# Side-chain changes in a minibinder against a bacterial UPF0033 domain protein

The starting design is a helical minibinder of 86 residues, modelled against a bacterial UPF0033 domain-containing protein. Every structure and binding outcome described here is computed, and none is measured.

Target sequence: MSAAAEAAMPLVDLSTYGCPLHYVKARQALSRMAPGERVAFLFSAGESAEQVRASLAEDGHRVLSVRPHGDTLQVEVAKAD

Starting design: SRERLRREAEEIIRQIEAMLADPNVSEATQERILIRGVQIQGRALKAGLVSGEREFRAAMERASSPRQFARDLLAIHRAALRELNQ

Predicted starting complex, target first:
Amino acid sequence: MSAAAEAAMPLVDLSTYGCPLHYVKARQALSRMAPGERVAFLFSAGESAEQVRASLAEDGHRVLSVRPHGDTLQVEVAKAD
Amino acid sequence: SRERLRREAEEIIRQIEAMLADPNVSEATQERILIRGVQIQGRALKAGLVSGEREFRAAMERASSPRQFARDLLAIHRAALRELNQ
Repeated sequence: MSAAAEAAMPLVDLSTYGCPLHYVKARQALSRMAPGERVAFLFSAGESAEQVRASLAEDGHRVLSVRPHGDTLQVEVAKAD
Repeated sequence: SRERLRREAEEIIRQIEAMLADPNVSEATQERILIRGVQIQGRALKAGLVSGEREFRAAMERASSPRQFARDLLAIHRAALRELNQ
């Protein structure tokens, strides 16, 4: 039932954090998660959000999607194994 | 490797020190330096080569501004470098 149990994905709003605190807080959130679990982050739009996405990928997490959410970007991430 | 992490710690210490000495460092440059510093320490802890996990976790929890976090991260890397040099 593991695949079916992954229906809900939490949303963590980090859009009020600037560089580099948004990455630090995203990393902390992922550290509390089990491998393969998914989360969506909201980041302030622009160059800073792209840098955080790349940094999370370098940490080994999978960036599944990036899409607009009002004045922010929603970035979906799966926790690294 | 231990040698690679030692060299990276030396380099990141110099970069953070330069950042703290210069109030005009851009946000983008501060971000790159501090993210790299977090990733270096994370790798060193995962490899079992340094011991400061509680201090690292506390520093990340306390982080409230880039320059405040930079001071915490500098202390962490200085302690880590001492261990890597043993």

The binder's second helix runs across the target. Its Glu31 rests against target Cys19, Pro20 and Gln51, Leu34 against Pro20, Ile35 against Tyr23, and Val38 against Tyr23 and Arg27. Further along, binder Gln39 hydrogen-bonds to target Tyr23, Asp59 and the backbone of Ser55.

From the third helix, binder Met60 lies against target Val24, Arg27 and Gln28, and the backbone of binder Glu61 hydrogen-bonds to target Lys25. The fourth helix places Pro66 on target Pro20 and Phe69 on target Val24. Each step makes one change to the parent, meaning the best design so far.

## Step 1: M60Y

Tyrosine replaces binder Met60, which lies against target Val24, Arg27 and Gln28. The predicted effect, relative to the parent, is to reduce binding, and Met60 stays. The variant cannot be placed on the target with confidence, so its contacts are unknown. A rigid ring may fit poorly where a flexible methionine can follow the surface.

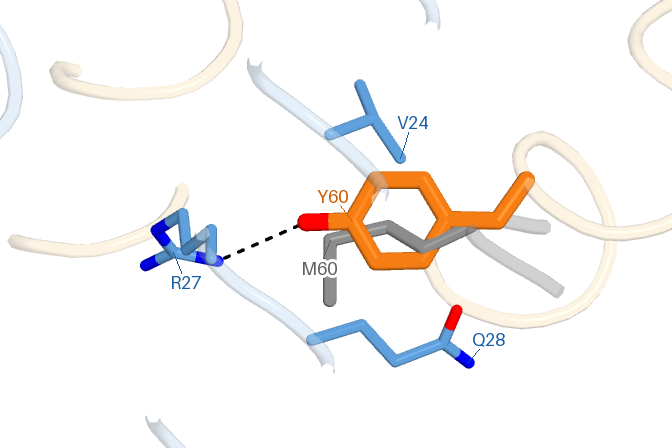
M60Y beside target Val24, Arg27 and Gln28, with the old side chain in gray, the new one in orange and target residues in blue. Only one of the repeated predictions is pictured each time, with dashes for its possible hydrogen bonds; only those that persist from model to model count as bonds in the text.

## Step 2: R57L

Binder Arg57, in the third helix, only grazes target Gln28 and is changed to leucine. For this variant, we would expect stronger binding than the parent's, and R57L is carried forward.

Leu57 brushes target Gln28 and Ser31, while binder Glu31 loses its packing against target Gln51. These contacts do not explain the gain. Leucine may support the helix, or removing a positive charge may help near a target surface bearing Lys25 and Arg27.

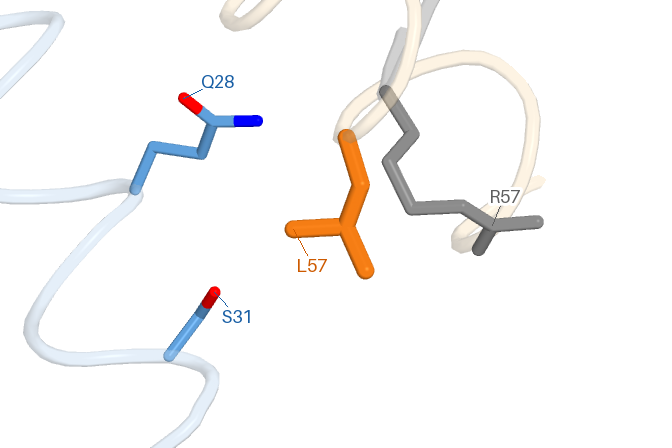
R57L with target Gln28 and Ser31.

## Step 3: M60W

Tryptophan replaces binder Met60, which in this parent contacts target Val24, Arg27 and Gln28 and hydrogen-bonds through its backbone to Lys25. In this binder, M60W is predicted to reduce binding sharply, and it is dropped. No reliable binding arrangement emerges. As with tyrosine, a plausible reading is that the site cannot accommodate a bulky aromatic group.

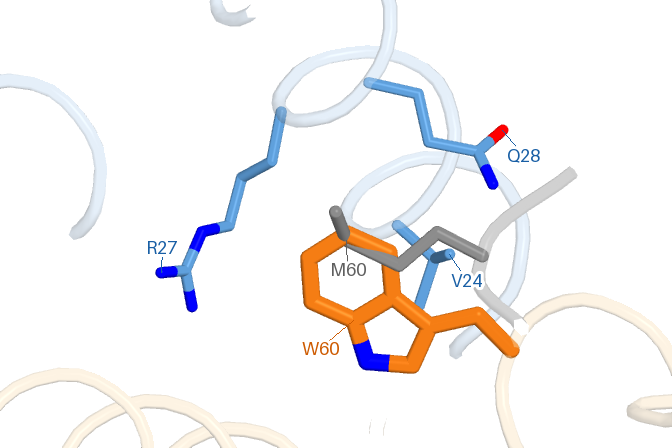
M60W with target Val24, Arg27 and Gln28.

## Step 4: E27Q

Binder Glu27, in the second helix, has no consistent contact with the target and becomes glutamine, its neutral counterpart. The change does essentially nothing to predicted binding, so the parent stands. Gln27 forms a hydrogen bond to the backbone of target Cys19. Such a bond at the interface edge may be worth little more than the bonds to water that it replaces.

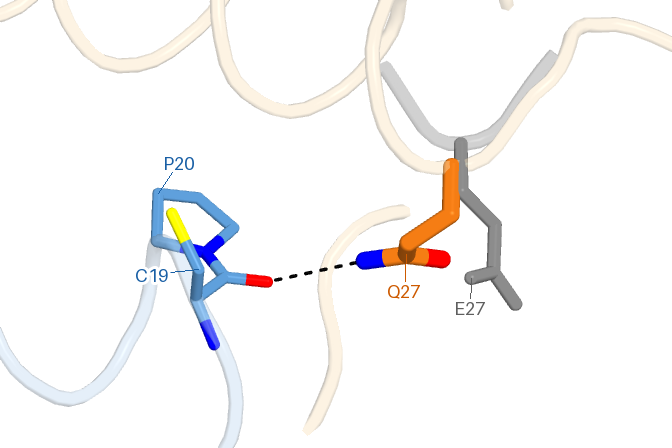
E27Q with target Cys19 and Pro20.

## Step 5: G42S

Serine replaces binder Gly42, a second-helix residue in marginal contact with target Arg27. We would expect this variant to bind more weakly than the parent, and glycine is retained. The loss comes even though Ser42 hydrogen-bonds to target Arg27. The added side chain may crowd or restrain that arginine, which also lies against binder Val38 and Met60.

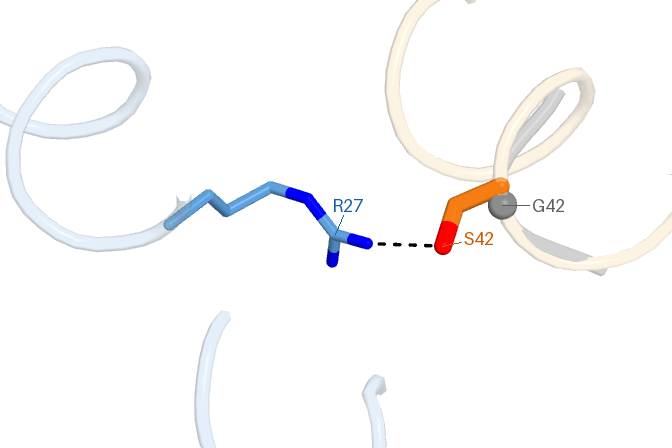
G42S with target Arg27.

## Step 6: F56L

Binder Phe56, in the third helix, makes glancing contact with target Arg27 and is changed to leucine. In this binder, F56L lowers predicted binding and is not kept. Leu56 has no persistent target contact, and binder Glu61 stops packing against target Gln28. Since the ring contributes so little direct contact, its role may be to hold the third helix in position.

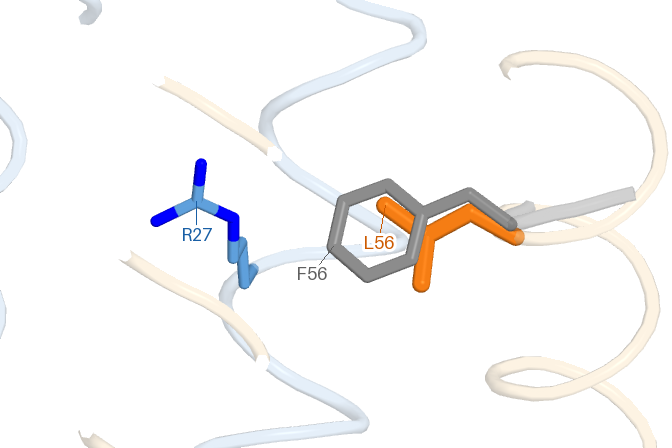
F56L with target Arg27.

## Step 7: Q39M

Methionine replaces binder Gln39, which hydrogen-bonds to target Tyr23, Asp59 and the Ser55 backbone and rests against Tyr23 and Glu58. The computed effect is a loss of binding relative to the parent, so Gln39 stays.

Met39 lies against target Ser55 and Glu58 but makes none of the hydrogen bonds. It has a similar reach without the amide's donor and acceptor, which probably leaves this polar patch poorly satisfied.

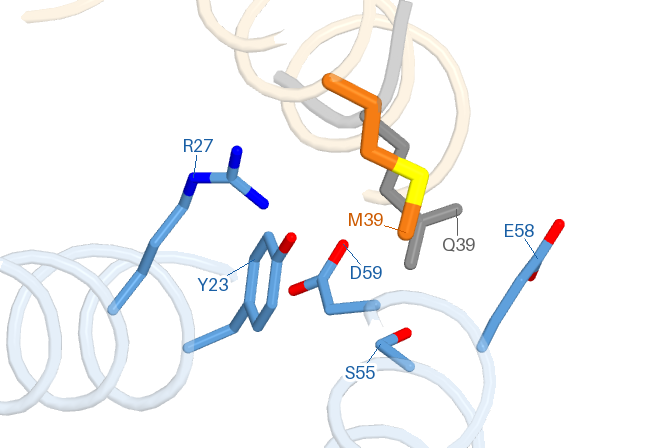
Q39M with target Tyr23, Arg27, Ser55, Glu58 and Asp59.

## Step 8: I35L

Binder Ile35, which in this parent sits against target Pro20 and Tyr23, becomes its isomer leucine. Binding is expected to be weaker than the parent's, and the change is set aside. Leu35 keeps target Tyr23 but trades Pro20 for Gln51. Isoleucine branches nearer the backbone, which may let it cover the proline and tyrosine rings together.

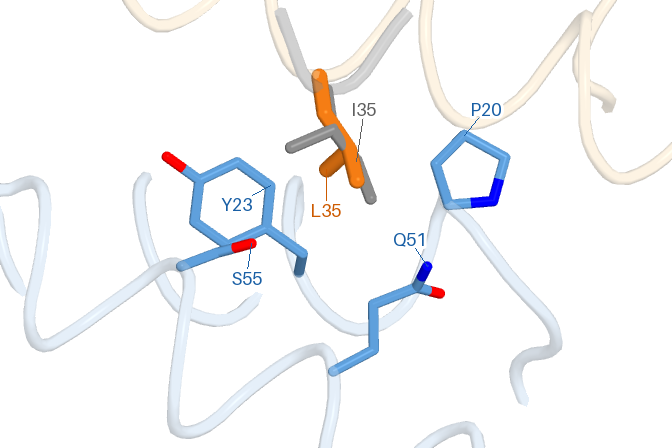
I35L with target Pro20, Tyr23, Gln51 and Ser55.

## Step 9: L34I

Binder Leu34, which sits against target Pro20 from the second helix, becomes its isomer isoleucine. In this binder, L34I is predicted to boost binding, and it joins R57L in the parent.

Ile34 still contacts target Pro20, while binder Glu31 now packs against and hydrogen-bonds to target Gln51. The different branching may fit the proline more closely and seat this part of the helix better.

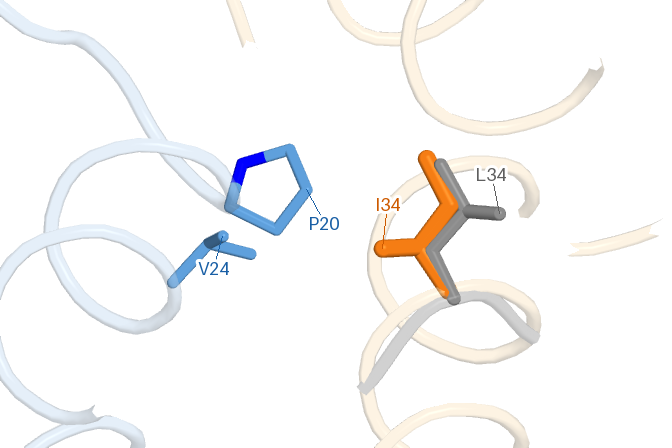
L34I with target Pro20 and Val24.

## Step 10: F69L

Leucine replaces binder Phe69, the fourth-helix residue resting on target Val24. The predicted result is a large reduction in binding relative to the parent, which keeps Phe69.

Leu69 still reaches target Val24. Elsewhere, binder Glu61 gains a hydrogen bond to target Gln28, and binder Glu31 loses its bond to target Gln51. Leucine may alter how the helices settle on the target, but the contacts do not account for the size of the loss.

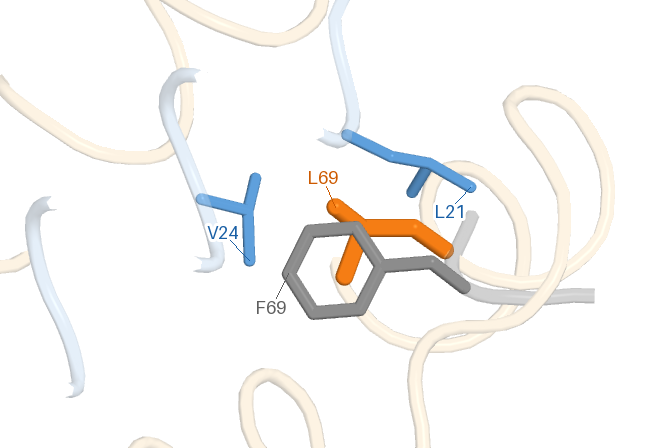
F69L with target Leu21 and Val24.

## Step 11: F56Q

Binder Phe56, lightly touching target Arg27, is changed to glutamine. For this variant, we would expect weaker binding than the parent's, and it is not adopted. Gln56 makes no lasting contact with the target. Both a nonpolar and a polar replacement fall short, which suggests that the ring's size or shape matters, perhaps for packing within the binder.

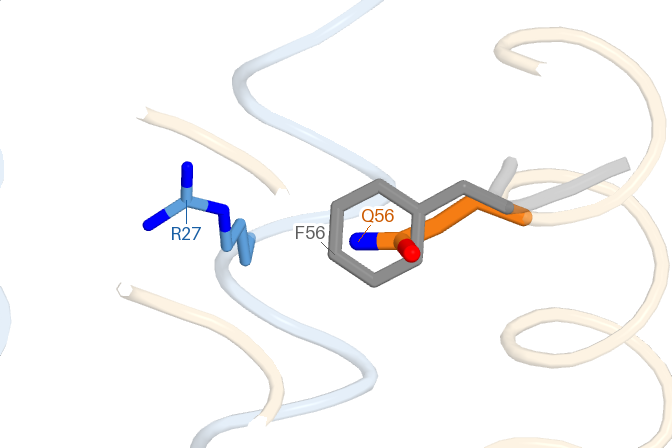
F56Q with target Arg27.

## Step 12: M60E

Glutamate replaces binder Met60, whose side chain spans target Val24, Arg27 and Gln28. In this binder, M60E reduces modelled binding, and methionine remains.

Glu60 keeps the contacts with target Val24 and Gln28 and the backbone hydrogen bond to Lys25, and it forms a salt bridge with Arg27. Binder Phe56 now packs against that arginine, while binder Glu31 loses its hold on target Gln51. The salt bridge probably does not repay the cost of putting a charge where a nonpolar chain fits.

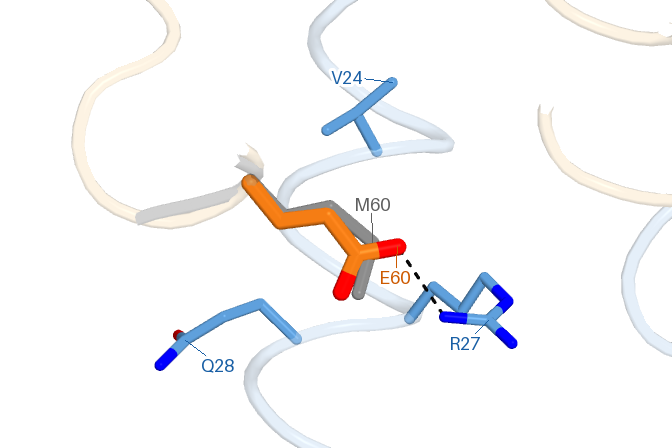
M60E with target Val24, Arg27 and Gln28.

## Step 13: F69A

Binder Phe69, in contact with target Val24, becomes alanine. The change leaves predicted binding essentially where it was, and the parent is retained.

The binder shifts on the target, bringing Ala69 against target Pro20. Binder Ile35 leaves Pro20 for target Cys19 and His22, binder Val38 picks up Pro20, and binder Glu31 parts from target Gln51. The new contacts may compensate for the missing ring in a way not seen with leucine. Side-chain size alone therefore does not predict the outcome here.

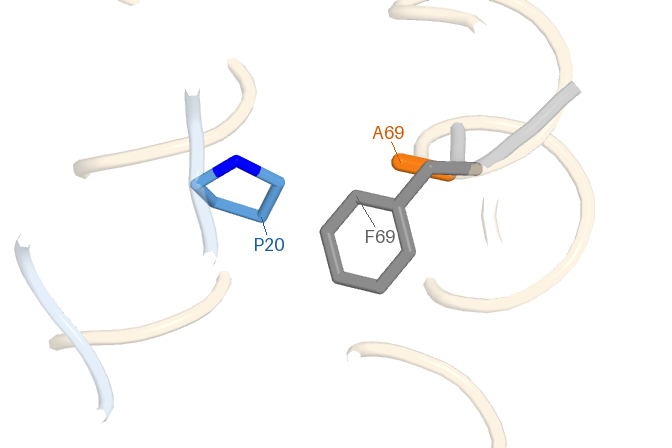
F69A with target Pro20, the old binder laid onto the new pose.

## Step 14: M60W

Tryptophan again replaces binder Met60, now in a parent carrying L34I, where the methionine still touches target Val24, Arg27 and Gln28. We would expect far weaker binding than the parent's, and the change is discarded. Once more the complex has no dependable geometry. The result agrees with step 3 and suggests that the change at position 34 does not make room for a large ring here.

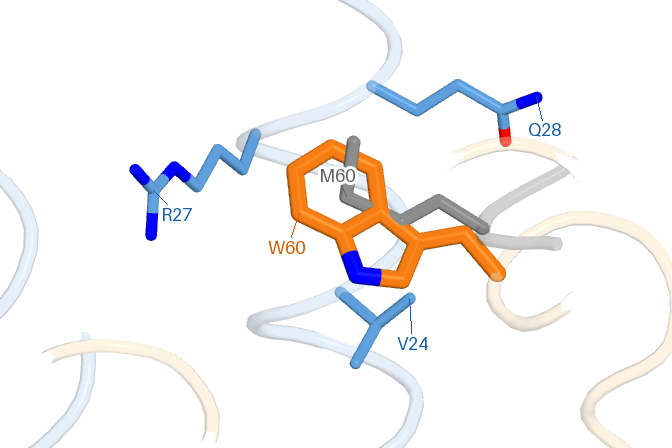
M60W with target Val24, Arg27 and Gln28.

## Step 15: E31S

Serine replaces binder Glu31, which lies against target Cys19, Pro20 and Gln51 and hydrogen-bonds to Gln51. In this binder, E31S is predicted to strengthen binding, and it is carried forward.

Binder Ser31 gives up target Gln51, stays against Pro20 and hydrogen-bonds to the backbone of Cys19. A short, neutral side chain may suit the close approach to this loop, supplying a hydrogen bond without immobilizing a long, charged chain.

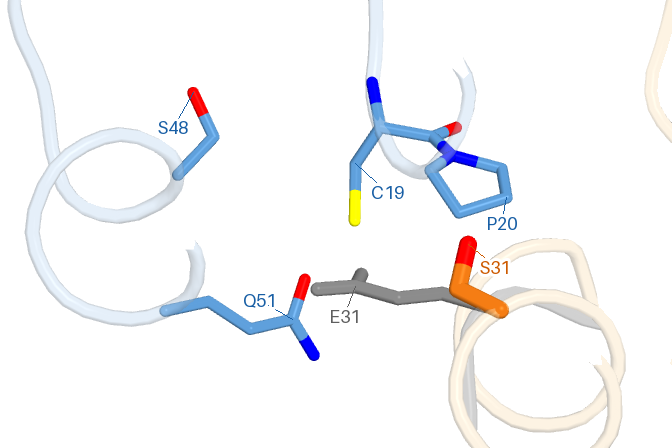
E31S with target Cys19, Pro20, Ser48 and Gln51.

## Step 16: S64I

Binder Ser64, in the loop between the third and fourth helices, skims target Leu21 and is changed to isoleucine. The computed effect on binding is negligible, so the parent keeps serine. Ile64 also only skims target Leu21. The position probably lies too far out for a larger nonpolar group to bury useful surface.

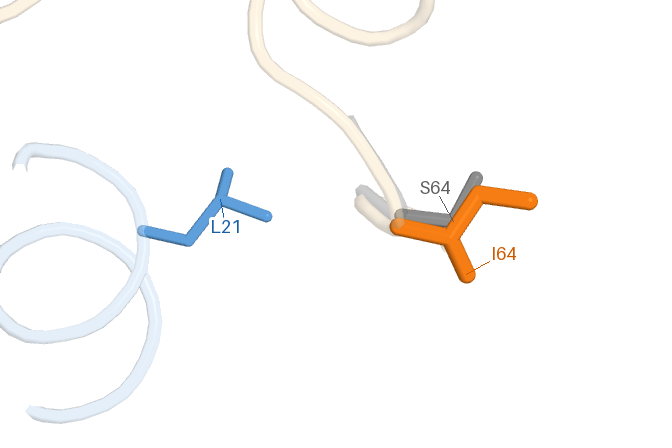
S64I with target Leu21.

## Step 17: I34W

Tryptophan replaces binder Ile34, which rests on target Pro20. For this variant, binding is expected to be much weaker than the parent's, and Ile34 stays.

Trp34 still contacts target Pro20, but binder Ser31 and Ile35 both lose their packing there, with the serine resting on target Cys19 instead. Binder Met60 also loses target Arg27. The large ring appears to act as a wedge, keeping its own contact at the expense of others.

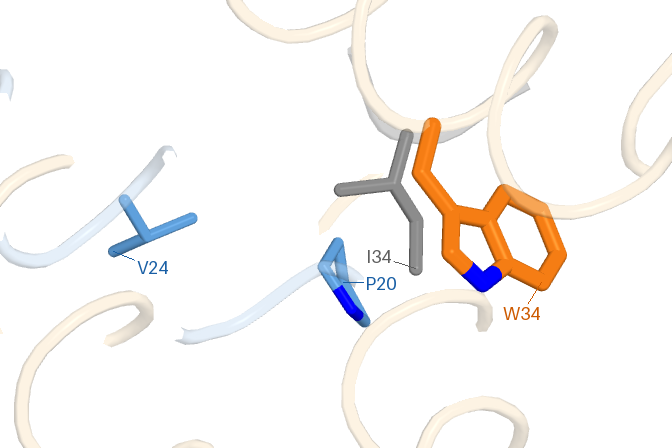
I34W with target Pro20 and Val24.

## Step 18: Q39R

Binder Gln39, hydrogen-bonded to target Tyr23, Asp59 and the Ser55 backbone and lying against Glu58, becomes arginine. In this binder, Q39R is predicted to reduce binding, and it is not kept.

Arg39 still rests on target Glu58 and forms salt bridges with Glu58 and Asp59, but the bonds to Tyr23 and Ser55 disappear. Together with Q39M, this suggests that the amide's hydrogen-bond geometry matters more here than either nonpolar contact or complementary charge.

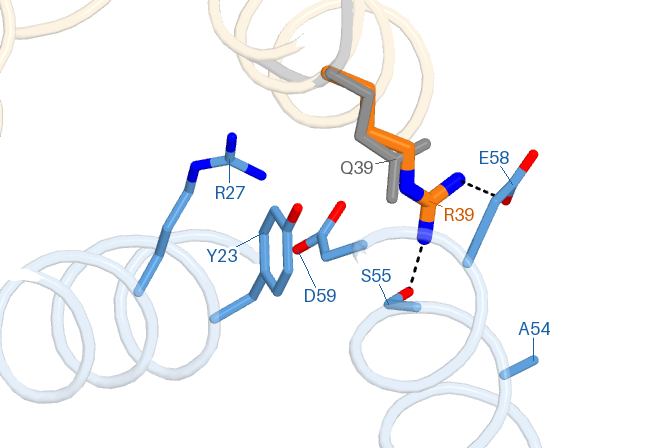
Q39R with target Tyr23, Arg27, Ala54, Ser55, Glu58 and Asp59.

## The design with E31S, L34I and R57L

The best design is the one reached in step 15, carrying E31S, L34I and R57L. It is predicted to bind far better than the starting design, and its interface is modelled with confidence.

Final design: SRERLRREAEEIIRQIEAMLADPNVSEATQSRIIIRGVQIQGRALKAGLVSGEREFLAAMERASSPRQFARDLLAIHRAALRELNQ

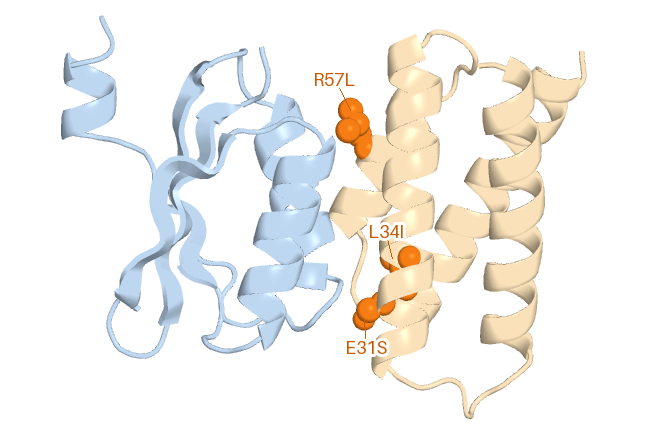
The whole final complex, with the target in pale blue, the binder in pale orange and side chains that differ from the start as orange spheres.

## What the predictions favor for this target

Around target Pro20 and Tyr23, the predictions favor compact, closely fitted side chains. Isoleucine is preferred to leucine at both binder positions 34 and 35, and Val38 continues this nonpolar surface toward target Arg27. At binder position 31, a small serine bonded to the backbone of target Cys19 is preferred to glutamate. The polar patch of target Tyr23, Ser55 and Asp59 is best served, among the residues tried, by glutamine at binder position 39.

Across target Val24, Arg27 and Gln28, the favored residue is a flexible, nonpolar methionine at binder position 60. The backbone of binder Met60, Glu61 and Ala63 engages target Lys25, while binder Pro66 and Phe69 cover target Pro20 and Val24, respectively. Binder Phe56 and Leu57 are also favored despite little direct contact.

The predictions argue against aromatic rings at binder position 60, tryptophan at 34, and leucine at 69, where alanine is tolerated with a shifted pose. They also discourage adding polar contacts for their own sake: binder Ser42, Glu60 and Arg39 each make a new hydrogen bond or salt bridge, yet each lowers predicted binding.